User: The target is a mosquito glutathione transferase, from a family of detoxifying enzymes. Where does this 90-residue minibinder sit on it?

Target: MSNLVLYTLHLSPPCRAVELTAKALGLELEQKTINLLTGDHLKPEFVKLNPQHTIPVLDDNGTIITESHAIMIYLVTKYGKDDSLYPKDPVKQARVNSALHFESGVLFARMRFIFERILFFGKSDIPEDRVEYVQKSYELLEDTLVDDFVAGPTMTIADFSCISTISSIMGVVPLEQSKHPRIYAWIDRLKQLPYYEEANGGGGTDLGKFVLAKKEENAKA

Starting binder: SKLERNLRYIAMMDKAFSIVKKKGYGDDEGYKLLKAMWDNIKANPDSELFDNEVLQGFMENFSERAQKALEDGQPINMESDFLSLLALFM

Folding the sequences together gives this model.
């Protein structure tokens, strides 16, 4: 029996991306949701393994992997029955890596730039230039979707990474179907996965809803 | 020093929790969750977690709101604050 432990929080897009990957591979992860009452993620022994204090963190029989994209690549490479989710072909792999970097550096970074104001700094406004940055990210993603999936004609871990973030951003910065029909078609394709709702569905929409609720709460202070 | 800064943050947050408890939040579920999380964070005052500017912003904002609850009776939603602090680890 594989002893794969994931330190995780379902509200977190990168954690949901890893869960999507594990489900696609048929892997069972022992999920340790960050338990703030016990503080496992803050104990010195855990902090030594993860000095960045981030989730997700994978523990594969003592091998500690941080960063969601690294975890996803590791899982496909070590436990995948084939290479479909992270192709070994250099050109296909370069396209997957490019989409993964786009997710980190553009989608997730711009989401964080908006969400941090509300979640941690008590702000009730979202500057228009930050909204525009996210909207430009939607334009870039729409243009990238010339095939059915973000890195090409078949599904890869890049789709799992992008959908986990998009499903949360779109609850705060509207994603208009008339402007982004390819993104909506892509979302619909991913929602047909039998594990989509468990791994991403509610968690994706819950983060956006929480941010909007917190924004309203900050406005009343 | 960094340790002196961290201890000042710890003192500020401990005062904020004392204030909200004195205002009657001691049995509030959000208070219990947030306090438990805070107790685990402060258990390592040397932690580089205190260098995180997002955590610093949260601590300052929470402390300010606790003081306003004392001065003006403004309600404070600590279950929401607990969820915000969970996002620190995203």

Reply: The site includes the target's loop residues L9, L11, I34 to G39 and H53 to I55, and its helical residues L119, F120, L207, F210, K214 and E217. Every structure and outcome here is computed, not measured. Each step is compared with the best design so far, and all swaps are in the binder.

User: The first step is V54->P. This helix 3 valine rests against target F120.

Reply: The predicted effect is strongly positive, so the swap is kept. Proline still meets F120, while binder F58 and S84 lose some packing. The contacts don't explain the gain.

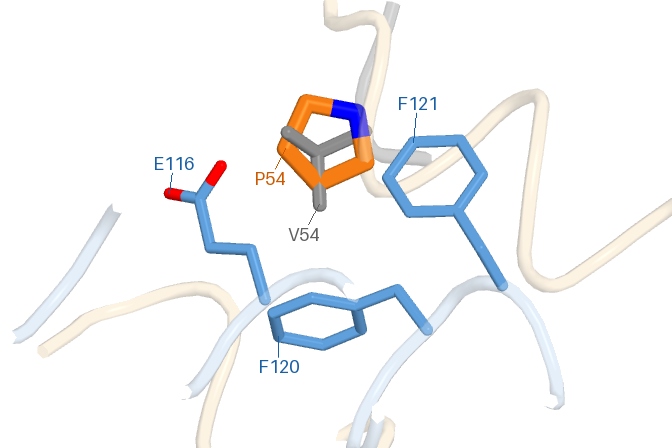
V54->P near target E116, F120 and F121, with the old side chain gray, the new one orange and target residues blue. These views use one predicted model apiece and draw its polar contacts as dashes; only those that persist from model to model count as bonds in the text.

User: What about L86->R, in helix 4? The leucine touches target L9 and I34.

Reply: It is expected to reduce affinity sharply. Arginine keeps L9 but trades I34 for target L36, and its charge probably suits these nonpolar neighbors poorly.

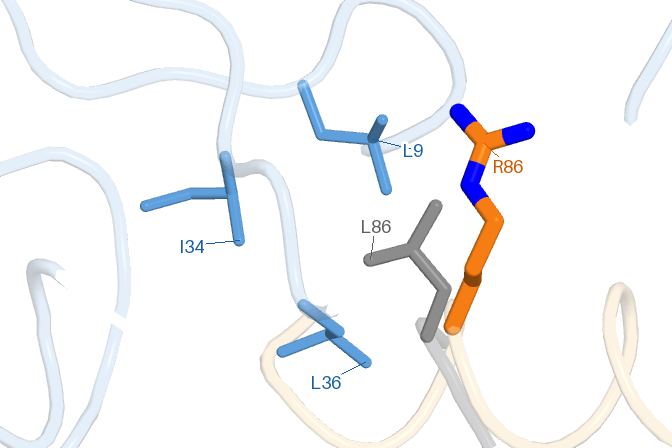
L86->R with target L9, I34 and L36.

User: L33->M with N61->Y? L33 touches target L36, and N61 grazes target F120 to G122.

Reply: The pair is far inferior by the score. Methionine meets target L37, and tyrosine hydrogen-bonds to target K214 and N218. Binder M37 and N40 lose their hold on L36, which may outweigh the new bonds.

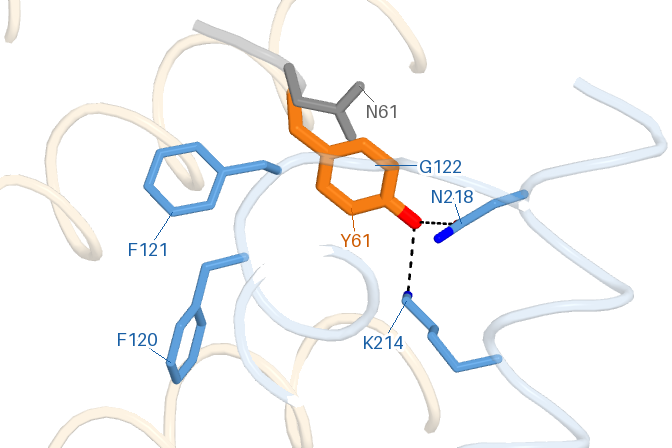
N61->Y with target F120, F121, G122, K214 and N218.

User: L86->F with F89->K? Besides L86's contacts, F89 lies against target H41, L42 and H53, and its backbone bonds to I55.

Reply: This is predicted to be very damaging. The binder shifts, F86 meets target I34 and I55, and lysine forms a salt bridge with target E67. Hydrogen bonds to target E217 and L119 disappear. Losing the aromatic anchor is a plausible cause, though the swaps aren't separated.

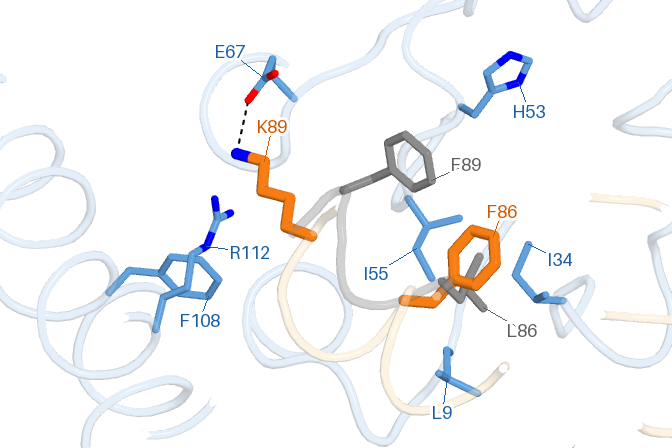
F89->K and L86->F near target I34, H53, I55 and E67, with the old binder laid onto the new pose.

User: N40->Q with L49->A? N40 bonds to the backbone of target L36 and touches G39, while L49 meets target H53.

Reply: The predicted effect is negative. Glutamine lies against target T38 and G39 without the bond, and alanine no longer reaches H53. Either loss could matter.

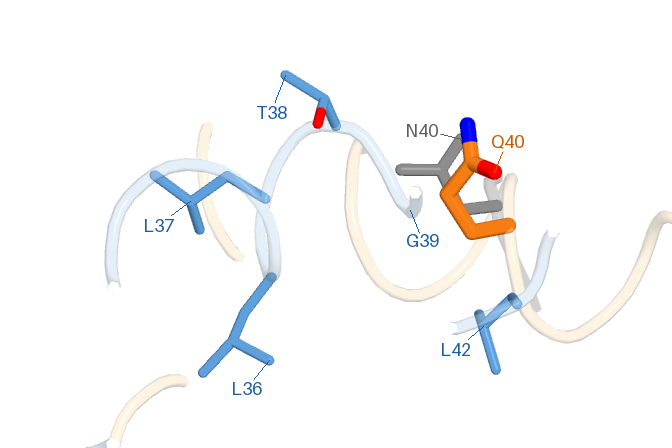
N40->Q with target L36 to G39 and L42.

User: D81->F? This helix 4 aspartate forms a salt bridge with target K214.

Reply: It is predicted to be tolerated, with no real change, and isn't kept. Phenylalanine only brushes K214, so the bridge seems to contribute little.

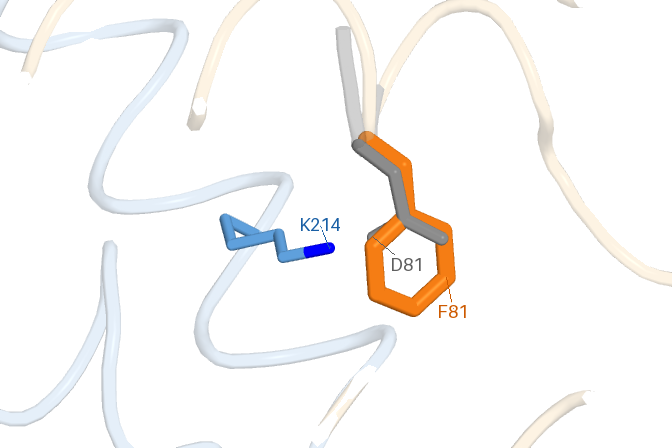
D81->F beside target K214.

User: D72->S with A87->L? D72 has no lasting target contact, and A87 only skims target L119 and F120.

Reply: Together they are expected to enhance affinity, and both carry forward. Leucine reaches target L9, L11, L119, L207 and F210, while serine stays off the interface. Filling that hydrophobic pocket is the likely reason, although leucine isn't tested alone.

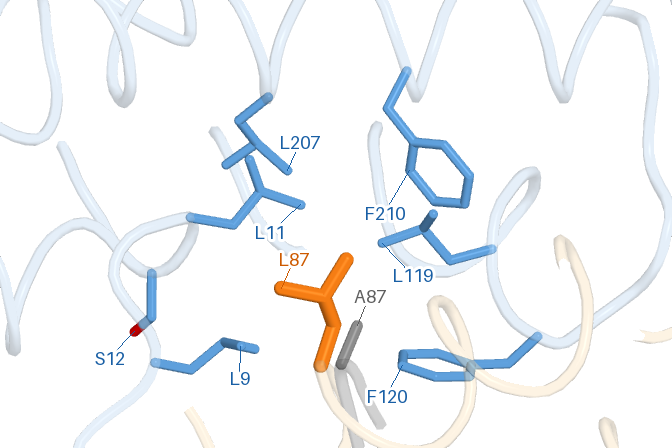
A87->L among target L9, L11, L119, L207 and F210.

User: N40->H with M90->Y? N40 now bonds to target T38's backbone, and the terminal M90 lightly touches target residues including S12, M111 and R112.

Reply: This design is inferior by the score. Histidine bonds to target L37's backbone instead, and tyrosine settles against target S12, F108, M111 and R112. Binder L87 loses target L9, hinting that the added bulk disturbs the neighboring pocket.

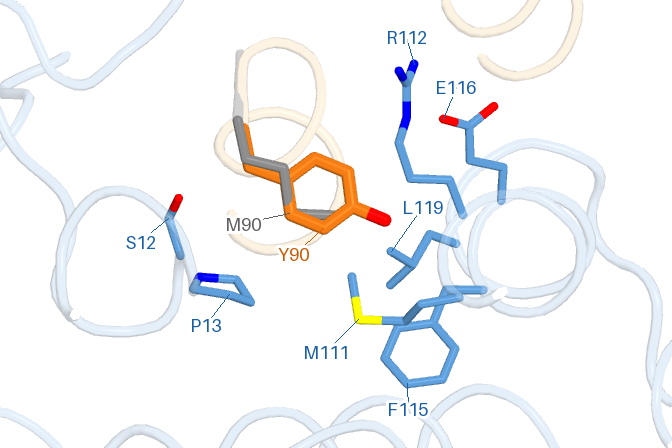
M90->Y near target S12, M111 and R112.

User: P54->H with S84->Y? P54 touches target F120, and S84 hydrogen-bonds to target L119's backbone.

Reply: The predicted effect is strongly negative. The binder can't be placed reliably, so there are no new contacts to interpret. Either larger residue might crowd the target around L119 and F120.

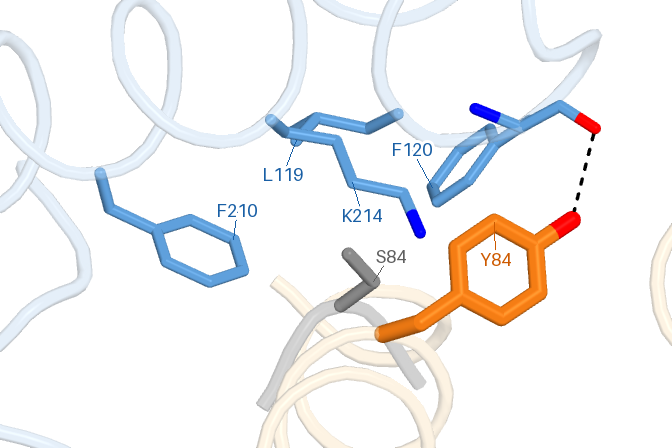
S84->Y with target L119, F120, F210 and K214.

User: Q74->V with L83->I? Q74, in a loop, grazes target A221, and L83 leans on target F210.

Reply: They are predicted to be advantageous and join the best design so far. Valine makes no steady contact, and isoleucine keeps F210. Binder L86 and F89 gain contact with target I34, and L86 also with N35, so helix 4 may sit better. Neither swap can take the credit alone.

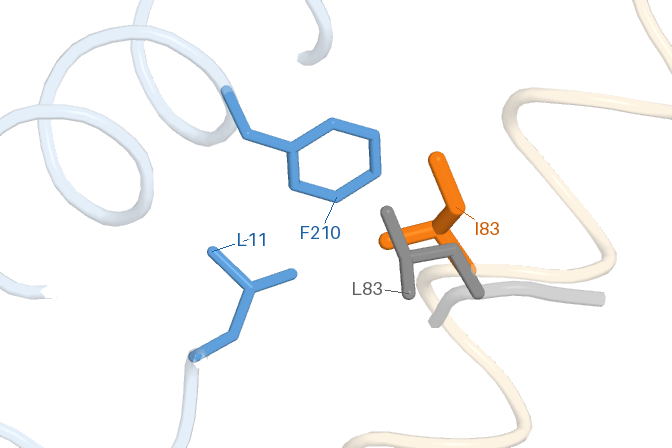
L83->I with target L11 and F210.

User: S80->D with M90->L? S80 hydrogen-bonds to target K214 and E217. M90 now touches target M111 and bonds through its backbone to R112.

Reply: Expected affinity falls steeply. Aspartate loses both serine bonds and brings a negative charge near E217, while leucine moves to target S12 and F108, without the R112 bond. Repulsion and lost bonds may both contribute.

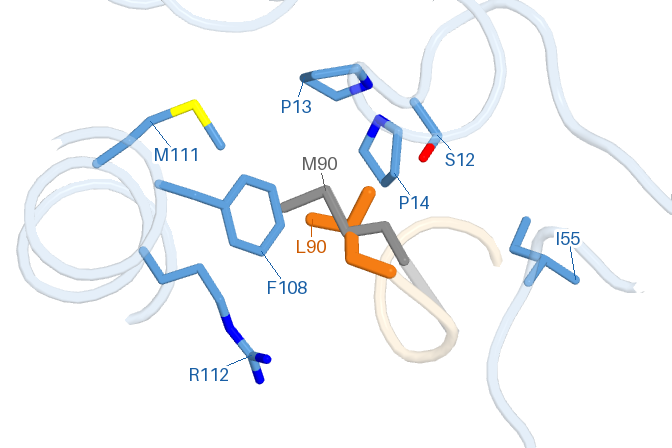
M90->L near target S12, F108, M111 and R112.

User: S80->A with L88->V? S80 has those same bonds, and L88 rests on target F120.

Reply: The pair is predicted to be damaging. Alanine touches target F210 but has no hydroxyl for K214 and E217, and valine still meets F120. The missing bonds are a plausible cause, though the shorter valine could contribute.

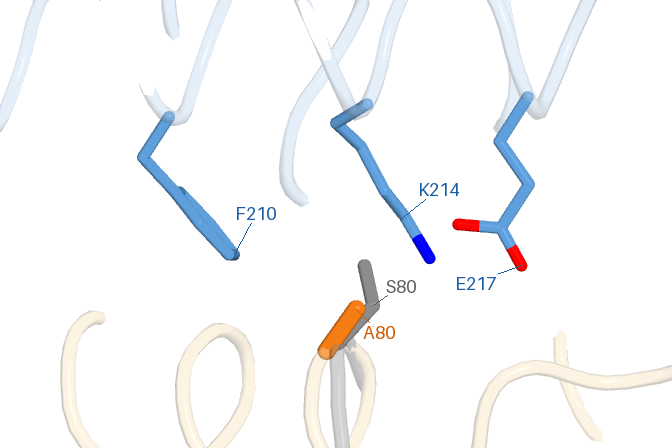
S80->A with target F210, K214 and E217.

User: A36->W with M90->Y? Binder A36 skims target L36 and L37, and M90 holds target M111 and R112.

Reply: By the score, this is far inferior. Tryptophan lies against target L37 and T38, and tyrosine touches M111 and R112 without the backbone bond. Binder L49 loses target H53, and L86 loses I34 and N35, suggesting that the large rings displace existing packing.

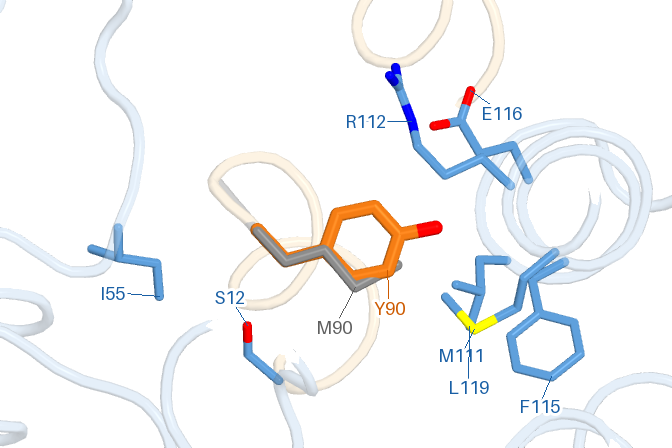
M90->Y near target M111, R112 and F115.

User: S84->T with L86->E? S84 bonds to target L119's backbone, and L86 touches target L9, I34 and N35.

Reply: The predicted effect is negative. Threonine meets target L119 and F120 without the bond, and glutamate retains only L9. Either the lost bond or a charge among nonpolar residues could be responsible.

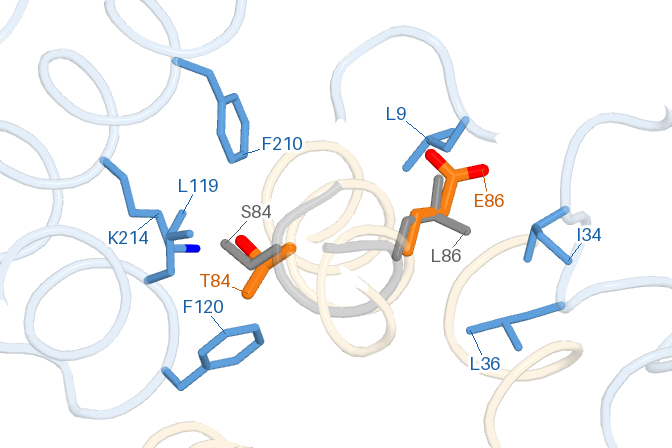
S84->T and L86->E near target L9, I34, L119 and F120.

User: D81->N, at the salt bridge with target K214?

Reply: Predicted affinity is essentially unchanged, and aspartate stays. Asparagine makes only slight contact with K214, again suggesting that the bridge is dispensable.

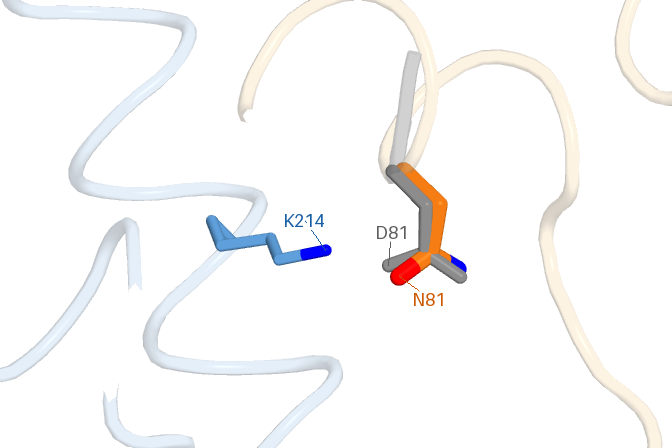
D81->N beside target K214.

User: P54->A with N61->H? P54 sits against target F120, and N61 brushes target F120 to G122.

Reply: These are expected to reduce affinity. Alanine keeps F120, histidine touches G122, and binder L86 loses target N35. Such small contact changes leave the cause unclear.

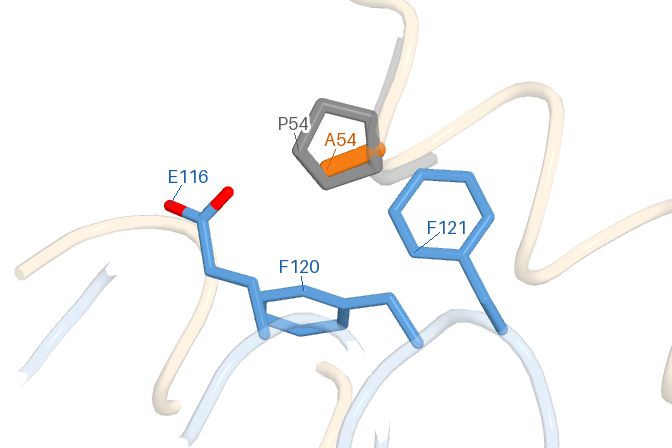
P54->A with target E116, F120 and F121.

User: S84->T alone, where serine bonds to target L119's backbone?

Reply: It is inferior by the score. Threonine again touches L119 and F120 without the bond, perhaps because its extra methyl misaligns the hydroxyl. This swap could therefore account for the earlier decline with L86->E, leaving glutamate's own effect uncertain.

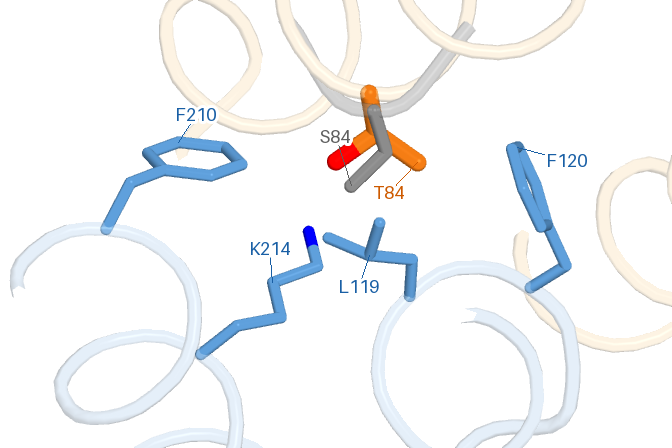
S84->T with target L119, F120, F210 and K214.

User: P54->S with D81->F? The old residues meet target F120 and K214, respectively.

Reply: The predicted effect is neutral, and neither is kept. Serine retains F120, and phenylalanine grazes K214. Since D81->F alone also changes little, serine appears able to stand in for proline.

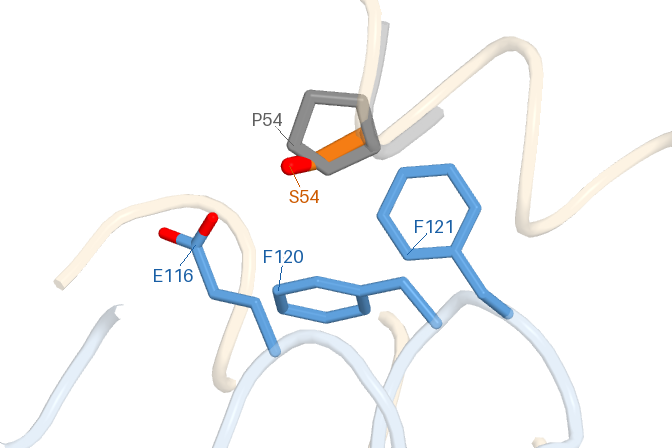
P54->S with target E116, F120 and F121.

User: Which design is best overall?

Reply: The one carrying V54->P, D72->S, Q74->V, L83->I and A87->L. It is far superior to the start by the score, with a confidently predicted interface.

Final binder: SKLERNLRYIAMMDKAFSIVKKKGYGDDEGYKLLKAMWDNIKANPDSELFDNEPLQGFMENFSERAQKALESGVPINMESDFISLLLLFM

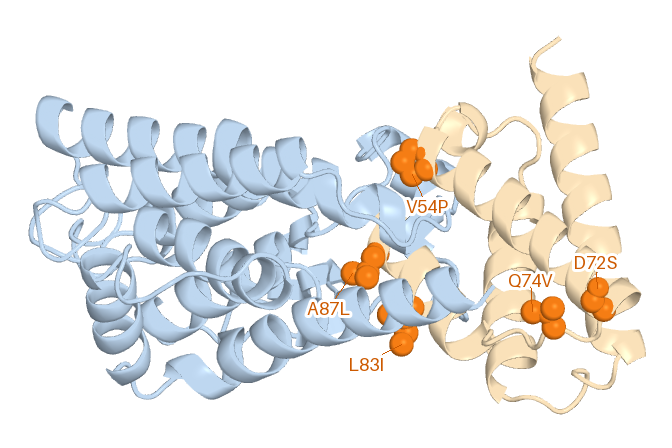
The final complex, with the target pale blue, the binder pale orange and the changed side chains as orange spheres.

User: What does this target want from a binder?

Reply: The predictions favor a largely hydrophobic helix 4. Binder L87 fills the pocket formed by target L9, L11, L119, L207 and F210, with I83 against F210 and L88 against F120. Binder L86 covers target L9 and I34, while aromatic F89 sits among target I34, H41, L42, H53 and I55.

Small polar residues complete the fit, with serine 80 bonding to target K214 and E217, serine 84 to L119's backbone, and asparagine 40 to the backbone near L36. Beside target F120, position 54 favors proline, with serine apparently tolerated. Position 81 seems not to need its charge.

The predictions argue against arginine at 86 and even threonine at 84. With less certainty, because the swaps come in pairs, they also disfavor lysine at 89, aspartate or alanine at 80, replacing M90, and large rings at 36 or 61.